User: The target is a cyanobacterial AAA family ATPase: MPLNQKQTKSIESIELSSGIRYGLSAVDGWLPLVEQPLFILVGLTGVGKSTLINALSDTELNFTLFPNRRTLTDKFIIPTVMQIDGAEKEDDITCRVTRFSYTRRYKELFPEGIVHILSKLQINPSQLCFPLLFDGLRGKQEVKYAIKIIPKAKFLVLEAPNYVRLERLLTRKDLFDRIAQSSPIKSNYNENKISSFAELGIPEYSNLFAHEQTQEILAKVNKGYFSIHELRDCLKIIVAEKCNYNPYETRSILEDLAPSRTLFINTTGYAPHLIAQEVQCFISSG
The starting binder is an 83-residue minibinder: SEDDEELYLELIEFFAEEFEDFFQELYSLSRRFRDLVRKFSSGHGDDFSDDDDSDLRSFLDEFEDFEDDAEDFFREFKEVLDQ
Where do they meet?

Expert: Two binder helices lie across a largely helical target surface, with basic residues such as Arg70, Arg96, Arg99 and Arg172 beside hydrophobic Phe100, Phe176 and Ile237. Every structure and outcome here is computed, not measured in a laboratory.

User: How does the binder fare with Leu11Tyr, Glu20Met and Tyr27Met?

Expert: The mutant is a poorer predicted binder than the start. Tyr11 keeps the leucine's partners, but Met27 loses target Ser50. Met20 gives up a hydrogen bond to target Gly46 and a salt bridge with Arg172, so losing the acid may be costly.

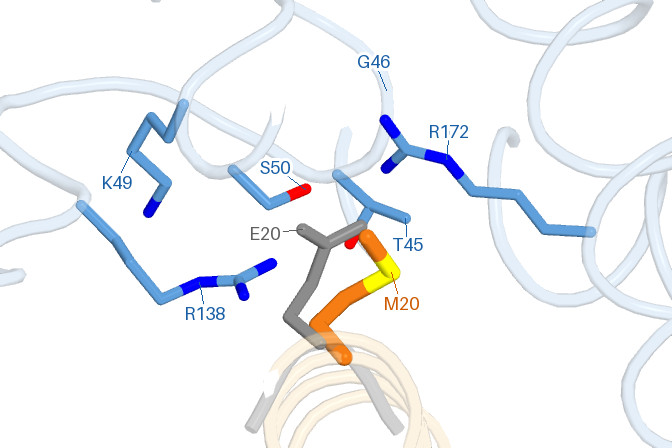
Glu20Met near target Thr45, Gly46 and Arg172, with the old side chain gray, the new orange and target residues blue. Dashes in these pictures mark polar contacts in a single prediction; only those that persist from model to model count as bonds in the text.

User: What about Leu9Ile, Glu17Tyr and Arg31Tyr?

Expert: They are predicted to destabilize the complex. Ile9 loses a backbone hydrogen bond to target Asn244. Tyr17 trades the salt bridge with target Arg69 for packing and a hydrogen bond to Gly136, while Tyr31 abandons target Ser57 and Asp58.

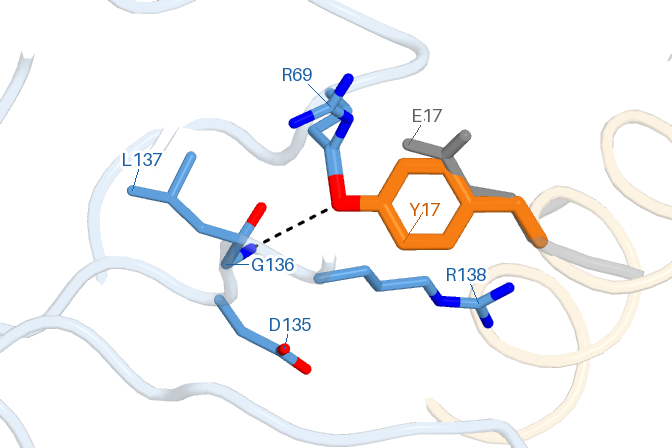
Glu17Tyr with target Arg69, Gly136 and Arg138.

User: And Phe14Asp, Glu17Asp and Phe19Glu?

Expert: A large predicted loss. Asp17 switches its salt bridge to target Arg138, and Glu19 loses target Phe176. Asp14 pairs with target Arg70, Arg96 and Arg99 but no longer packs against Phe100 and Thr103. Charge pairing apparently cannot replace the aromatic packing.

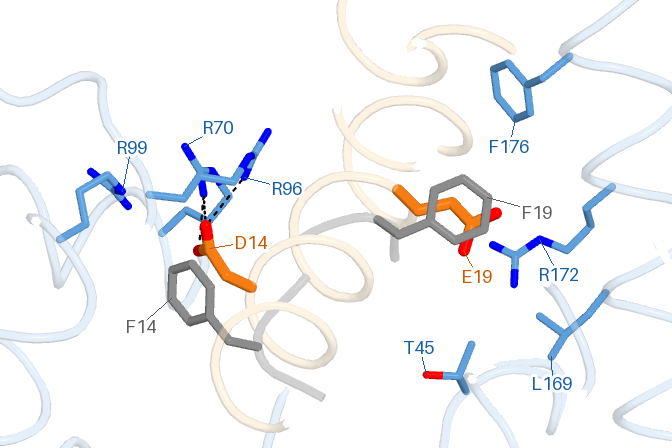
Phe14Asp and Phe19Glu among target Arg70, Arg96, Arg99 and Arg172.

User: Ala16Tyr, Glu71Ile and Phe74Leu?

Expert: The calculation disfavors them. Tyr16 reaches target Thr45, Leu169, Ile237 and Arg172. Ile71 and Leu74 meet target Ala180, though Leu74 loses Asp177 and Ser182. Binder Glu20, Asp21 and Glu25 each lose a polar contact, perhaps displaced by the bulky tyrosine.

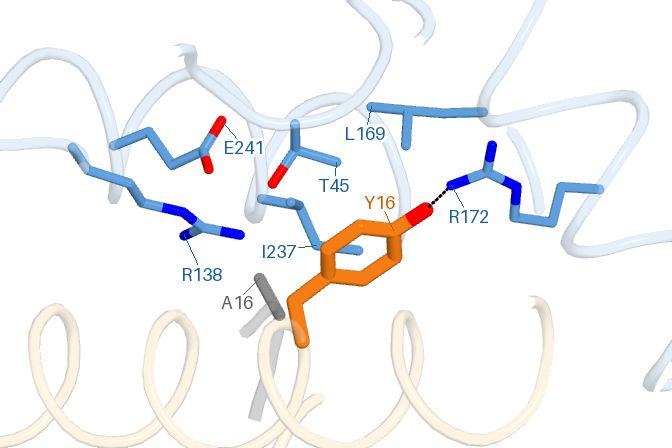
Ala16Tyr beside target Thr45, Leu169, Arg172 and Ile237.

User: What happens with Ile12Phe, Phe15Leu and Glu17Gln?

Expert: This mutant is less likely to bind, by the model. Leu15 still touches target Arg96, and Gln17 replaces the Arg69 salt bridge with a hydrogen bond. Phe12 keeps target Ala240 but loses Lys236 and Ile237, suggesting the ring fits poorly.

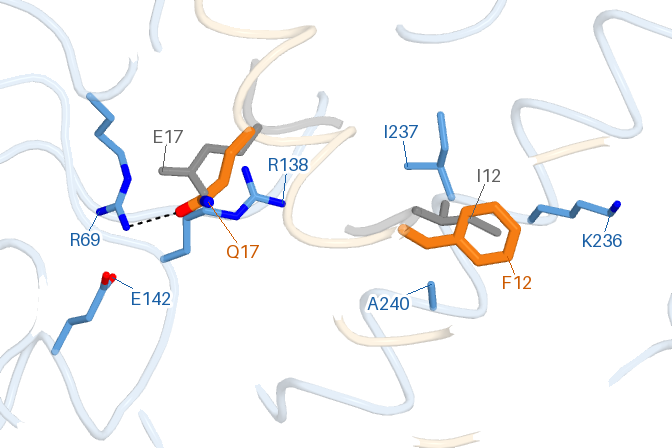
Glu17Gln and Ile12Phe with target Arg69, Lys236, Ile237 and Ala240.

User: Leu9Tyr, Leu11Ile and Asp35Lys?

Expert: A predicted gain, and all three carry forward as the incumbent, the best design so far. Tyr9 exchanges target Cys243 for Pro203 and Val239 while keeping Ala240 and Asn244. Ile11 retains only target Phe100, and position 35 makes no lasting contact either way. The ring's wider reach plausibly helps, but is not tested alone.

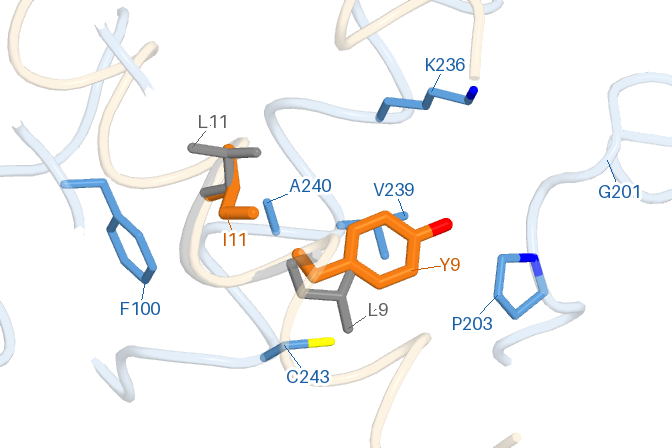
Leu9Tyr and Leu11Ile with target Phe100, Pro203, Val239 and Ala240.

User: On that design, what do Glu18Trp, Phe77Leu and Leu81Glu do?

Expert: They are predicted to destabilize the complex greatly. Trp18 gains target Phe176 but forfeits salt bridges with Arg96 and Arg99. Leu77 loses target Ile237, and Glu81 swaps packing on Asp233 and Lys236 for a salt bridge with Lys236. Both lost charge and lost packing could matter.

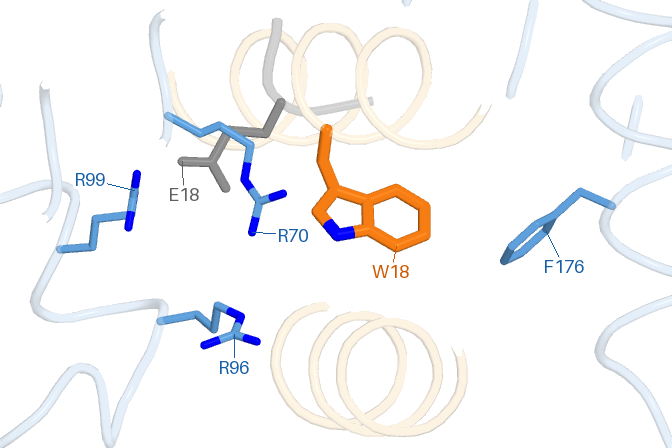
Glu18Trp among target Arg70, Arg96, Arg99 and Phe176.

User: Glu10Pro, Glu18His and Lys78Arg?

Expert: The calculation strongly disfavors them and cannot place this mutant reliably, so its contacts are unknown. The incumbent's Glu10 pairs with target Arg104, Glu18 with Arg96 and Arg99, and Lys78 hydrogen-bonds to His229. Both acids go, and proline may also distort the helix.

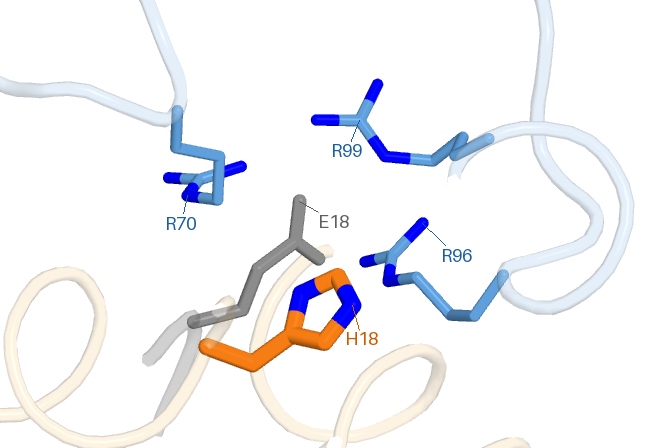
Glu18His laid onto the earlier design's pose, near target Arg70, Arg96 and Arg99.

User: How about Glu18Ala, Phe77Tyr and Asp82Ile?

Expert: The result is a much poorer predicted binder. Tyr77 leaves target Ile237 for Lys173 and Asp233, Ile82 loses the salt bridge with target Arg232, and Ala18 only grazes Arg96. Every Glu18 replacement accompanies a large loss, suggesting the arginines need that acid, though other substitutions always come with it.

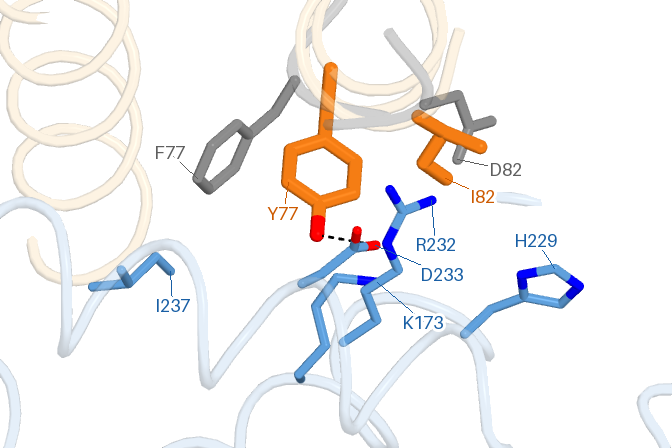
Phe77Tyr and Asp82Ile near target Lys173, Arg232, Asp233 and Ile237.

User: Glu10Asp, Glu17Ala and Arg34Gln?

Expert: The prediction is essentially unchanged, so the incumbent stays. Salt bridges with target Arg104, Arg69 and Asp58 go, respectively, although Asp10 hydrogen-bonds to target Asn244 and binder Arg31 takes over Asp58. Glu17's charge looks dispensable, so its removal probably does not explain the earlier losses.

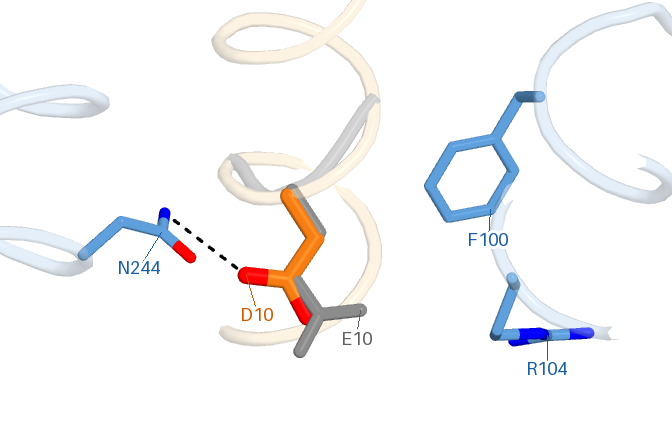
Glu10Asp with target Phe100, Arg104 and Asn244.

User: What of Phe23Ile, Asp69Glu and Phe73Leu?

Expert: A predicted loss. Ile23 keeps target Arg172 but loses Phe176. Binder Glu69 pairs with target Arg70 but no longer Arg96, which Leu73 still touches. Smaller hydrophobic side chains may fill the interface less well.

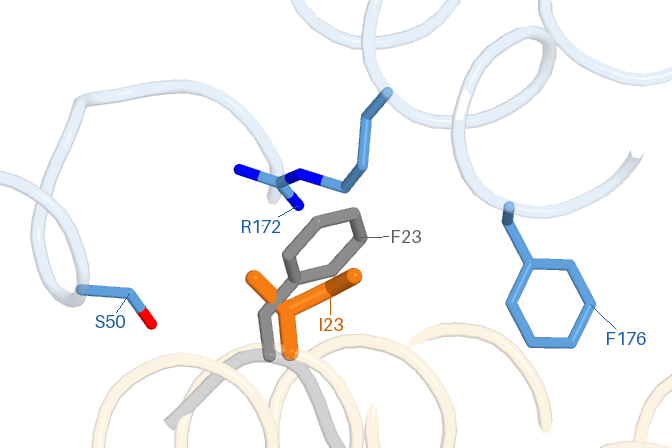
Phe23Ile beside target Ser50, Arg172 and Phe176.

User: Glu5Arg, Phe14Tyr and Tyr27Lys?

Expert: The mutant is about as likely to bind as the incumbent, by the model, and is not kept. Arg5 gains a salt bridge with target Glu204, and Lys27 trades target Asn54 for a hydrogen bond to Thr51. Tyr14 stays against target Phe100 and hydrogen-bonds to Arg99, so either aromatic ring seems acceptable.

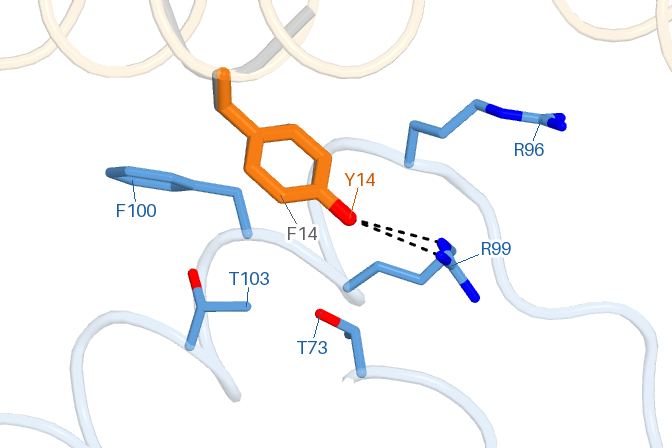
Phe14Tyr with target Arg96, Arg99, Phe100 and Thr103.

User: Phe14Leu, Glu20Arg and Asp82Ser?

Expert: A large predicted loss, with no trustworthy arrangement of the complex. Leu14 removes the ring beside target Phe100, and Ser82 the acid paired with Arg232. Arg20 puts positive charge where glutamate paired with target Lys49 and Arg172, making repulsion a plausible contributor.

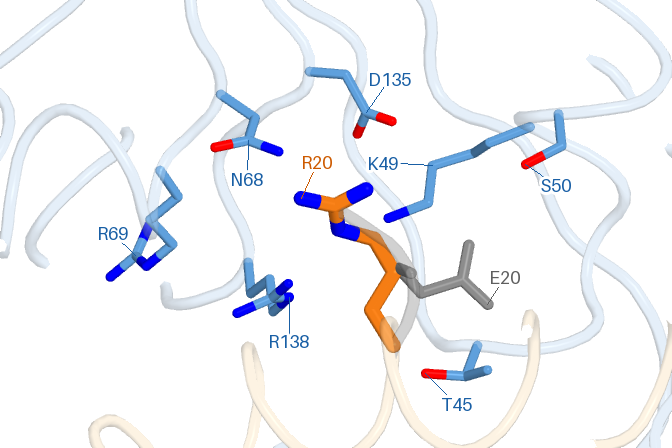
Glu20Arg near target Thr45, Lys49 and Ser50.

User: Phe15Leu, Asp69His and Lys78Ser?

Expert: The calculation is indifferent, and the incumbent remains. Leu15 keeps target Arg96, binder His69 loses the salt bridges with target Arg70 and Arg96, and Ser78 loses the hydrogen bond to His229. These polar contacts seem expendable, so Asp69Glu is an unlikely cause of the earlier loss.

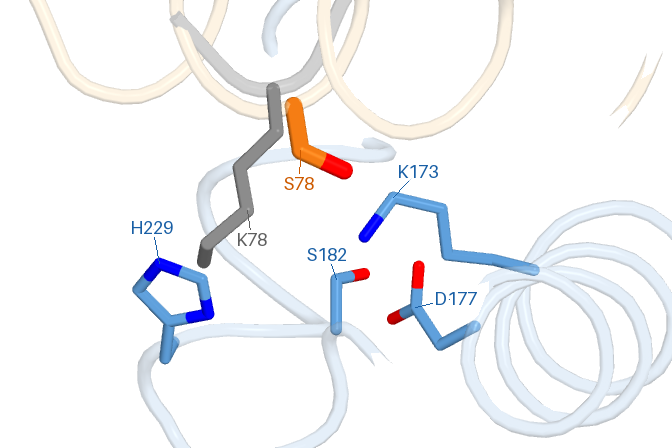
Lys78Ser with target Lys173, Asp177, Ser182 and His229.

User: And Glu5Arg, Phe19Ala and Phe23Tyr?

Expert: They are predicted to stabilize the complex and are carried forward. Arg5 pairs with target Glu204, which binder Tyr9 now also hydrogen-bonds to. Ala19 lets go of target Arg172 and Phe176, while Tyr23 keeps Arg172 and exchanges Phe176 for Leu175. The Glu204 contacts appeared earlier without a gain, so the contacts do not clearly explain this one.

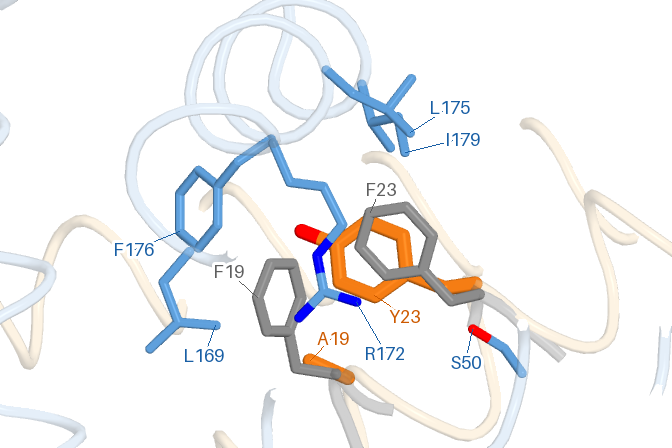
Phe23Tyr and Phe19Ala near target Arg172, Leu175 and Phe176.

User: Which design is best overall?

Expert: That mutant, with a confidently modelled interface. It carries Glu5Arg, Leu9Tyr, Leu11Ile, Phe19Ala, Phe23Tyr and Asp35Lys: SEDDRELYYEIIEFFAEEAEDFYQELYSLSRRFRKLVRKFSSGHGDDFSDDDDSDLRSFLDEFEDFEDDAEDFFREFKEVLDQ

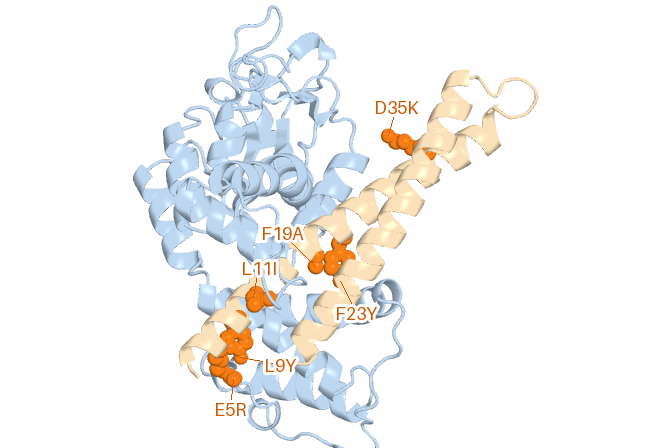
The final complex, with the target pale blue, the binder pale orange and side chains that differ from the start as orange spheres.

User: What does this target want from a binder?

Expert: The predictions favor acids at binder positions 18 and 20, facing target Arg99 and Arg172. They favor aromatic rings at 14 against target Phe100, at 23 against Arg172, and at 9 against Val239 and Ala240, with Ile12, Phe77 and Leu81 covering the target surface around Lys236 and Ile237. Binder positions 15, 17, 69 and 78 tolerate some change, and 19 can be small.

The disfavored mutants suggest avoiding loss of the acids at 18 and 20, nonaromatic residues at 14 or 23, bulky rings at 12 or 16, and proline in the first helix. Extra salt bridges do not guarantee a predicted gain. Because the substitutions come in groups, each preference remains an inference.